The target was a DUF3016 domain-containing protein.

Target sequence: MLSRILAYALLATGALLAAPVHAAETPAGNITVTYEHPDQFTEARKLRALAPSRLDDGYLATLKTFIETRAGRMLPPGDHLAITVTDIDRAGSFEPWLGPRLQDVRIIKDIYPPRIDLHFRLTNGEGKLVREGTRKLRDPGFMYDTATRFGSGNLRYEKALLDRWLAKGPDKL

Starting binder sequence: GINYMVWAYPDGRVTFEYEDADDDDPASAKRIPLPIQYDEDSEEDRAELIRLIDESVDAVEAQ

Predicted complex (target, then binder):
């Protein structure tokens, strides 16, 4: 009994020591992300009106995971950050008047900037409210920004909005 | 599914991009600059852009 428990503990400890150190730096348990009426988001209405064949909410899961990971890097142990996202308007839009082959293609132009609205509550390890607020994340110059660390990916502009806010740290959210 | 995106920059450059909708890896996106100096007020340029994008989508879906 005792030797098997020690062997499991040593293997678990050894596996943690062998794992890449940076993989353990994402403690998502201190972060709560909630979408308030995501079917009412500007993005959801845009899809229904302009690109109904593209109706999906996969971007919600991707952005939730991104927020949890990114906020976990800046949040001290014991603090809790609750984020309620109240609107998302993704960069770009659909222009179905360009023809049937283009109706499902997202068109990125400077007139279609990204936007995220949210409310947040930050509590410390003693359970006291440290900070709360409403934020409207905007980037009207988004096509001229070099937010290249999020690559060419589908949600790079939305990730850049969130990163710019979360990078301020717990004292300046 | 495949996500298609087109960048139409104010300086007239156009970039076509596609990626697997289920792939979160940003390196998985494929970017193709289109051979056009696009003026959105030009009917000729609009027709050419539509043709270039349609050709690019066809090429991706033939893979």
């Amino acid at each position: 009994m005792l030797s098997r428990i020690l062997a499991y503990a040593l293997l678990a400890t050894g596996a943690l020591l062998a794992a890449p150190v940076h993989a353990a730096e994402t403690p998502a348990g201190n972060i709560t992300v909630t979408y308030e009426h995501p079917d009412q988001f500007t993005e959801a209405r845009k899809l229904r009106a302009l690109a109904p064949s593209r109706l999906d909410d996969g971007y919600l899961a991707t952005l939730k995971t991104f927020i949890e990971t990114r906020a976990g890097r800046m949040l001290p142990p014991g603090d809790h950050l609750a984020i309620t996202v109240t609107d998302i308007d993704r960069a770009g839009s659909f222009e179905p008047w360009l023809g049937p082959r283009l109706q499902d293609v997202r068109i990125i132009k400077d007139i279609y900037p990204p936007r995220i609205d949210l409310h947040f509550r930050l509590t410390n390890g003693e359970g006291k409210l440290v900070r709360e607020g409403t934020r409207k994340l905007r980037d009207p110059g988004f096509m001229y920004d070099t937010a290249t660390r999020f690559g060419s990916g589908n949600l790079r502009y939305e990730k850049a909005l969130l990163d710019r806010w979360l990078a301020k740290g717990p004292d300046k959210l | 599914g495949i996500n298609y995106m087109v960048w139409a920059y104010p300086d007239g450059r156009v970039t076509f991009e596609y990626e697997d909708a289920d792939d979160d890896d940003p390196a998985s996106a494929k970017r193709i600059p289109l051979p056009i100096q696009y003026d959105e007020d030009s009917e000729e340029d609009r027709a050419e852009l539509i043709r270039l994008i349609d050709e690019s989508v066809d090429a991706v879906e033939a893979q």

All structures and binding changes were computational predictions, not laboratory measurements.

## Design 1: Ile50Gln

In the starting binder, which served as the first reference, helix residue Ile50 lay against target Leu98. Ile50Gln was predicted to be deleterious. Glutamine only grazed target Leu98, Gly99 and Pro100, while binder Trp7 lost contact with target Arg156 and binder Pro10 with target Tyr144. A polar amide was probably a poor partner for the leucine.

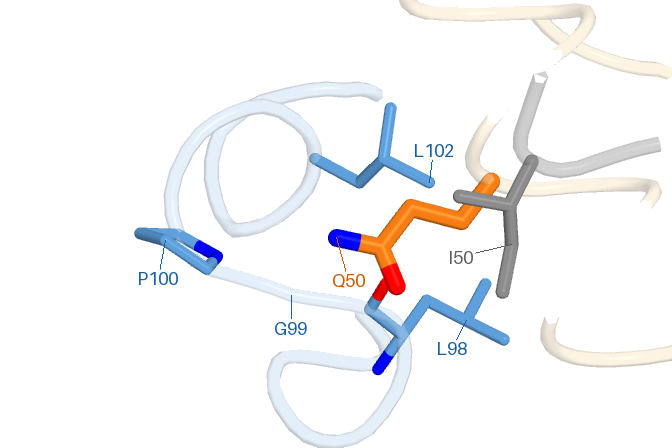
Ile50Gln near target Leu98, Gly99 and Pro100, with the old side chain gray, the new one orange and target residues blue. Only one of the repeated predictions is pictured each time, with dashes for its possible hydrogen bonds; a bond that most other predictions lack is treated as absent in the text.

## Design 2: Ala8Trp

Ala8Trp enlarged a first-strand residue that touched target Lys109 and shared a backbone hydrogen bond with target Ile108. Computed binding went down. Tryptophan kept both interactions and reached target Leu98 and Ile107, but binder Glu40 lost its salt bridge to Lys109. The bulky ring may have crowded that pairing.

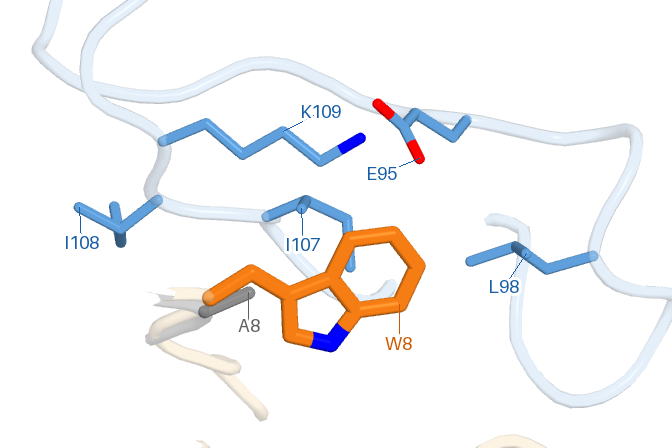
Ala8Trp with target Leu98, Ile107, Ile108 and Lys109.

## Design 3: Val6Glu

Val6, in the binder's first strand, rested on target Val105 and formed backbone hydrogen bonds with target Arg106 and Ile108. With Val6Glu, computed binding fell sharply. The binder could not be placed reliably, so the new contacts were unknown. A charge at this nonpolar site plausibly disrupted the pairing of the strands.

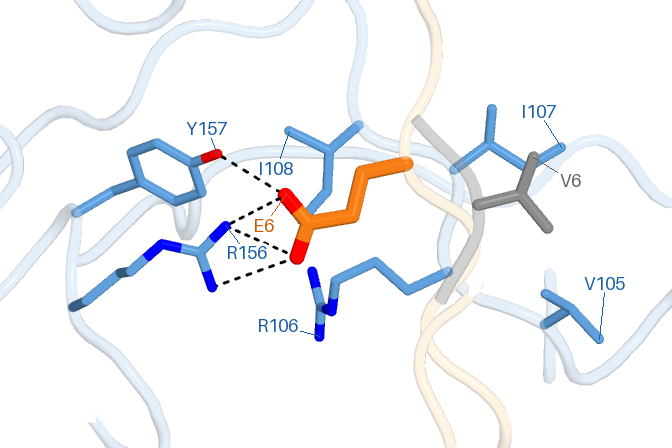
Val6Glu with target Val105, Arg106, Ile107 and Ile108.

## Design 4: Glu40Trp

Glu40Trp replaced the binder loop residue that formed the salt bridge with target Lys109. It was predicted to be strongly deleterious. Tryptophan settled against target Leu98, Ile107 and Lys109, but this packing apparently could not compensate for the missing charge pair.

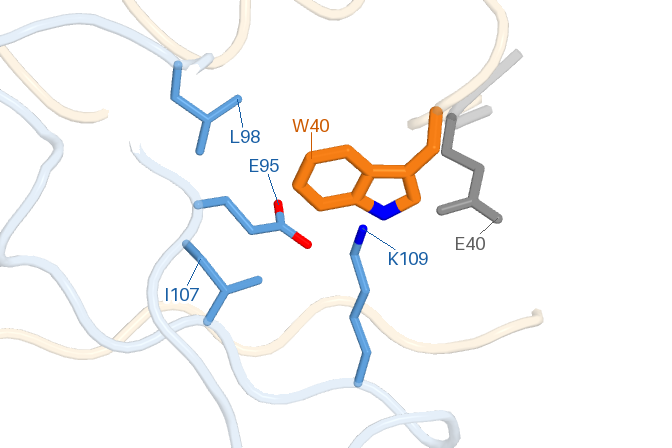
Glu40Trp with target Glu95, Leu98, Ile107 and Lys109.

## Design 5: Ile50Pro

Ile50Pro placed proline at the binder helix position that contacted target Leu98. Computed binding decreased, although proline still met Leu98. Because proline lacks the backbone amide hydrogen used in helical hydrogen bonds, the cost may have come from a less stable helix.

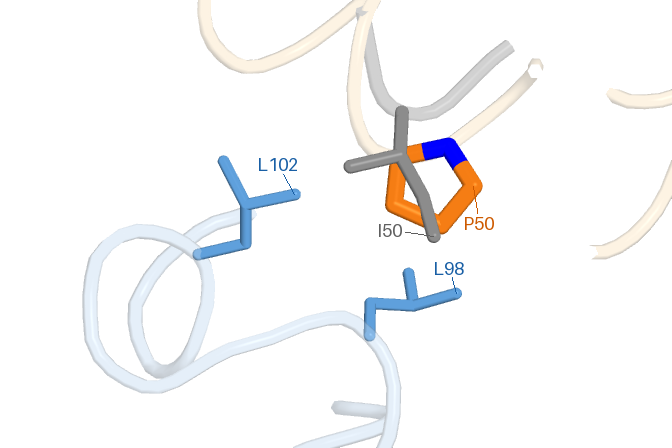
Ile50Pro beside target Leu98 and Leu102.

## Design 6: Glu17Leu

Glu17, in the binder's second strand, made only marginal contact with target Ser152. Glu17Leu lowered computed binding by a large margin. Leucine touched Ser152 just as lightly, so these contacts did not explain the result. Loss of a negative charge near target Arg156 was one possible cause.

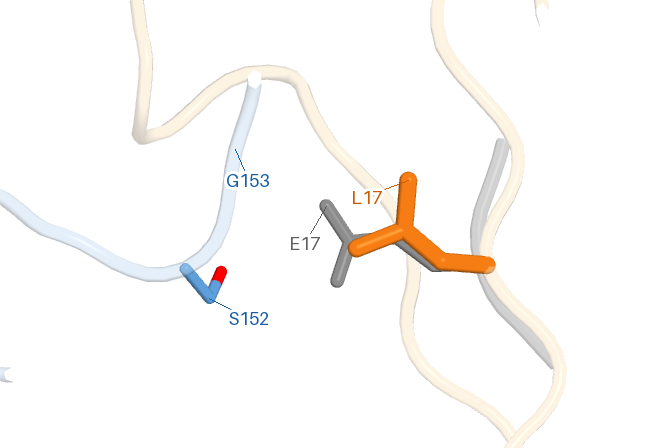
Glu17Leu near target Ser152 and Gly153.

## Design 7: Ile53Lys

Ile53Lys introduced a charge where the binder helix packed against target Leu102. The predicted effect was strongly deleterious. The binder shifted, and lysine contacted target Val105 and hydrogen-bonded to the backbone of target Arg101. Binder Leu49 and Ile50 now met Leu102 and Arg101, respectively, but binder Asp58 lost its salt bridge to Arg101, and binder Glu40 approached the similarly charged target Glu95. Lysine probably suited neither the hydrophobic leucine nor the positive arginine beside it.

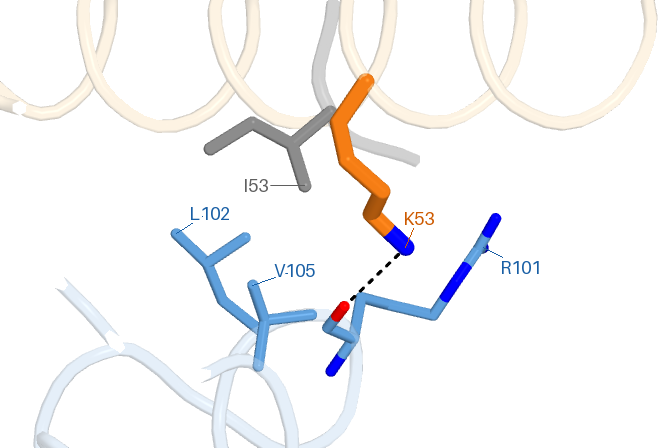
Ile53Lys with target Arg101, Leu102 and Val105.

## Design 8: Ala8Ile

Ala8Ile exchanged the small first-strand residue that touched target Lys109 and paired with the backbone of target Ile108. It was predicted to be beneficial, and this design became the reference. Isoleucine preserved those interactions and added packing against target Ile107. Its branched side chain, well suited to strands, probably filled the space without disturbing binder Glu40 as tryptophan had.

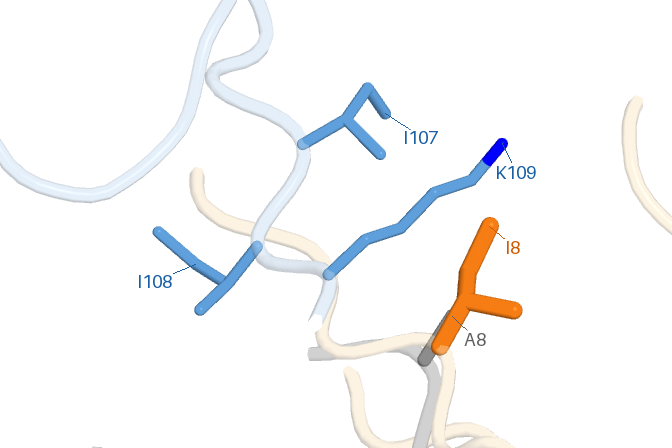
Ala8Ile with target Ile107, Ile108 and Lys109.

## Design 9: Tyr4Gln

Tyr4, in the binder's first strand, leaned on target Val105 and hydrogen-bonded to target Arg106 through the backbone. Tyr4Gln reduced computed binding relative to the new reference. The backbone bond survived but the Val105 contact did not, suggesting that the aromatic ring contributed beyond strand pairing.

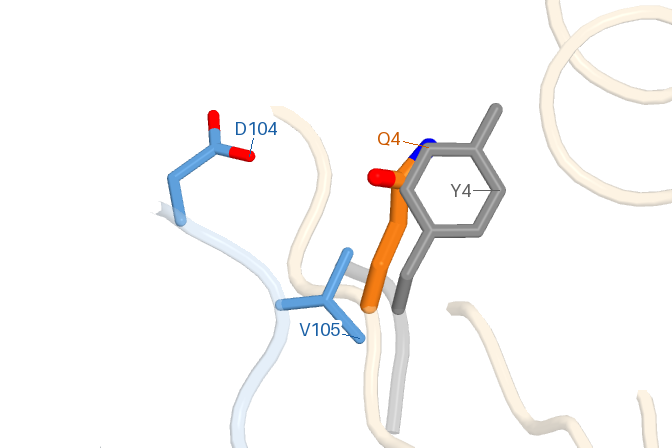
Tyr4Gln near target Asp104 and Val105.

## Design 10: Asp24Arg

Asp24Arg reversed the charge of a binder loop residue with no persistent target contact. It was predicted to be neutral and was not retained. Arginine likewise formed no lasting contact, which probably explained the tolerance, although elsewhere binder Met5 gained contact with target Asn154.

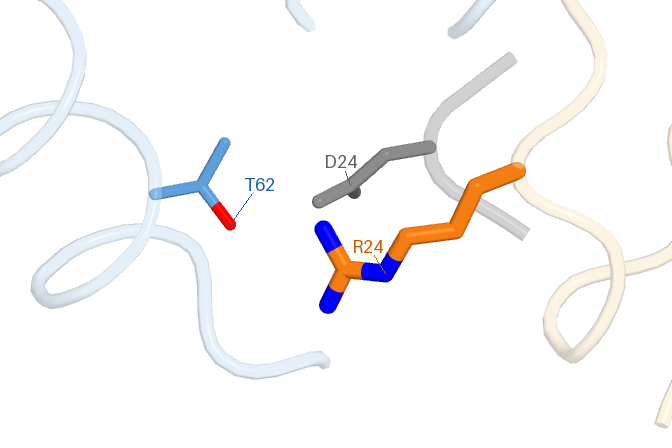
Asp24Arg with target Thr62.

## Design 11: Arg31Lys

Arg31, in the binder's third strand, sat near another positive residue, target Arg156. Arg31Lys left computed binding about the same, and the reference stood. Lysine contacted target Ser152, and binder Asp24 formed a salt bridge with target Lys159. The positive charge remained near Arg156, so any repulsion presumably persisted.

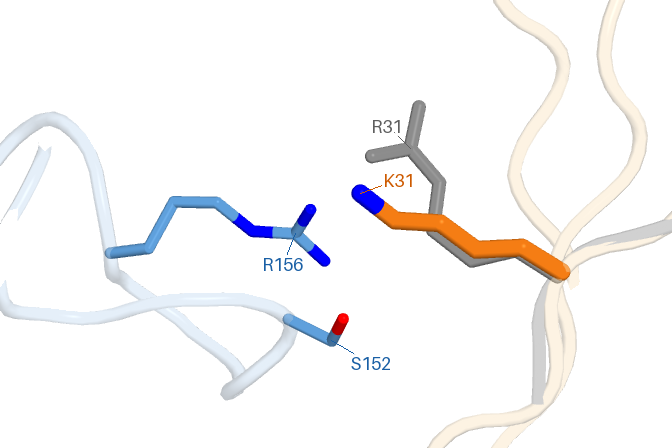
Arg31Lys near target Ser152 and Arg156.

## Design 12: Tyr9Phe

Tyr9Phe removed the hydroxyl from a first-strand ring that lay against target Met143. The prediction was neutral, and tyrosine was kept. Phenylalanine contacted both Met143 and target Tyr144, suggesting that the ring sufficed for packing and the hydroxyl added little.

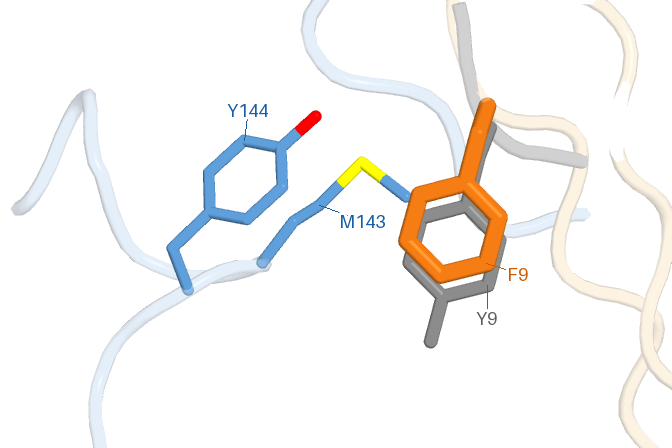
Tyr9Phe beside target Met143 and Tyr144.

## Design 13: Asp54Glu

In the reference, binder helix residue Asp54 only brushed target Arg101 and Leu102. Computed binding went up with Asp54Glu, which joined Ala8Ile in a new reference. Glutamate packed against both target residues. Its extra methylene group probably supplied the reach while keeping a negative charge near the arginine.

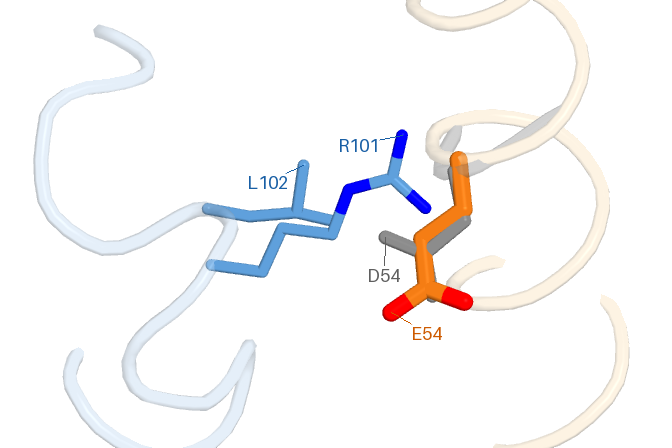
Asp54Glu with target Arg101 and Leu102.

## Design 14: Pro26Gln

Pro26Gln altered a binder loop residue in glancing contact with target Ser152 and Gly153. It was predicted to be neutral and was not carried forward. Glutamine had no consistent target partner, suggesting a peripheral position. In the binder helix, Ile50 gained contact with target Leu102, while Arg46 lost contact with target Trp97.

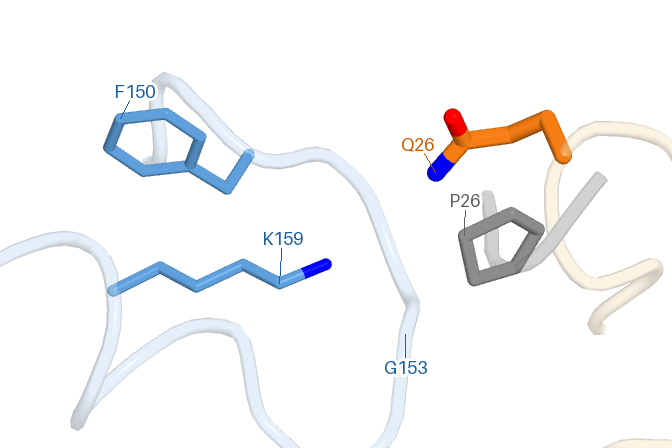
Pro26Gln with target Phe150, Gly153 and Lys159.

## Design 15: Asp58Glu

Asp58Glu lengthened a binder helix residue that formed a salt bridge with target Arg101. Computed binding was essentially unchanged, and aspartate stayed in the reference. Glutamate only skimmed Arg101, so this bridge may have mattered little, at least with binder Glu54 nearby.

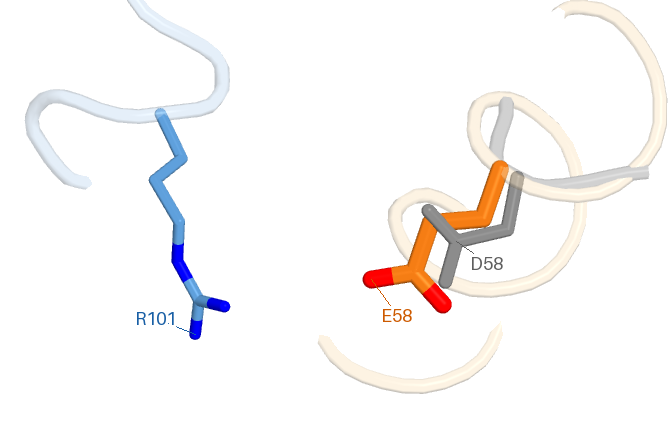
Asp58Glu beside target Arg101.

## Design 16: Glu19Gln

Glu19, in the binder's second strand, hydrogen-bonded to the backbone of target Asn154. Glu19Gln had a neutral predicted effect and was not adopted. Glutamine made only light contact with target Gly153 and Asn154, while binder Met5 gained packing against target Arg106 and Ile108. The hydrogen bond may have been minor, or the new packing may have offset its loss.

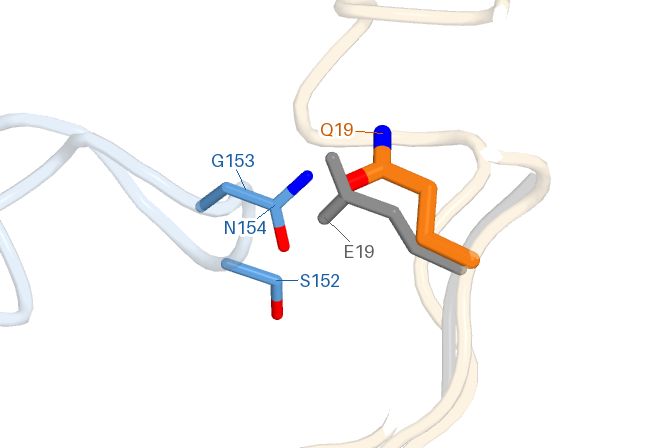
Glu19Gln near target Ser152, Gly153 and Asn154.

## Design 17: Val57Asp

Val57Asp put an acid at a binder helix position that lightly touched target Arg101 and Leu102. Computed binding dropped steeply. Aspartate formed a salt bridge with Arg101, but the binder moved: its Arg46 left target Trp97, while its Met5 and Ile50 met target Arg106 and Leu102, respectively. Placing a charge beside Leu102, together with aspartate's low helix propensity, may have outweighed the new bridge.

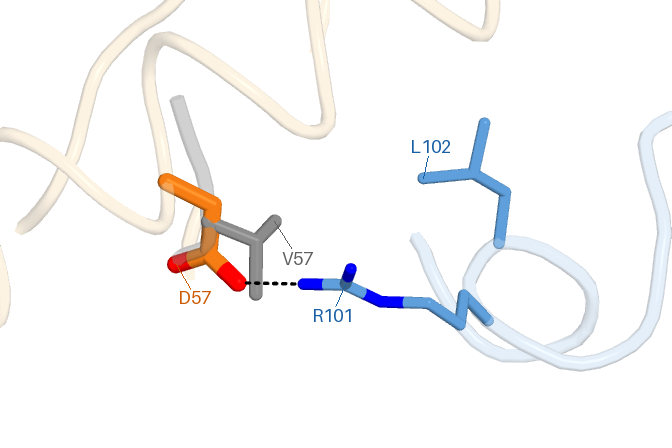
Val57Asp with target Arg101 and Leu102.

## Final design and interface preferences

The best binder was design 13, carrying Ala8Ile and Asp54Glu. Its computed binding was far above that of the start, and its interface was predicted with confidence.

Final binder sequence: GINYMVWIYPDGRVTFEYEDADDDDPASAKRIPLPIQYDEDSEEDRAELIRLIEESVDAVEAQ

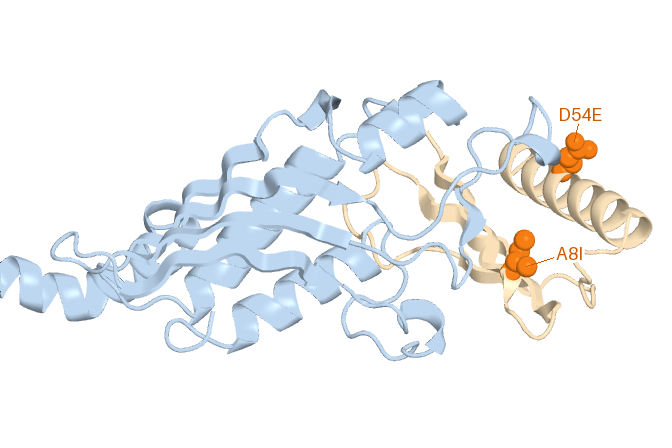
The final complex, with the target pale blue, the binder pale orange and side chains that differ from the start as orange spheres.

The predictions favored a binder strand paired with the backbone of target Arg106 and Ile108 and lined with hydrophobic side chains. This meant an aromatic ring at binder position 4 and valine at 6 against target Val105, and a medium-sized, branched residue at 8 against target Ile107 and Lys109. Either tyrosine or phenylalanine served at position 9. Binder Trp7, which was never varied, contacted target Ile108, Met143, Arg156 and Tyr157.

On the binder helix, the predictions favored isoleucine at positions 50 and 53, facing target Trp97, Leu98 and Leu102, along with valine at 57 and the longer acid, glutamate, at 54 beside target Arg101. Glutamate was also preferred at binder position 40, near target Lys109, and at 17, which formed a salt bridge with target Arg156 in the final complex. The replacements tried at binder positions 19, 24, 26, 31 and 58 made little difference.

The predictions argued against charge at binder positions 6, 53 and 57, glutamine at 4 or 50, proline at 50, tryptophan at 8, and hydrophobic replacements of the acids at 17 and 40. Added contacts raised computed binding only where a modestly larger side chain kept the chemistry of the position.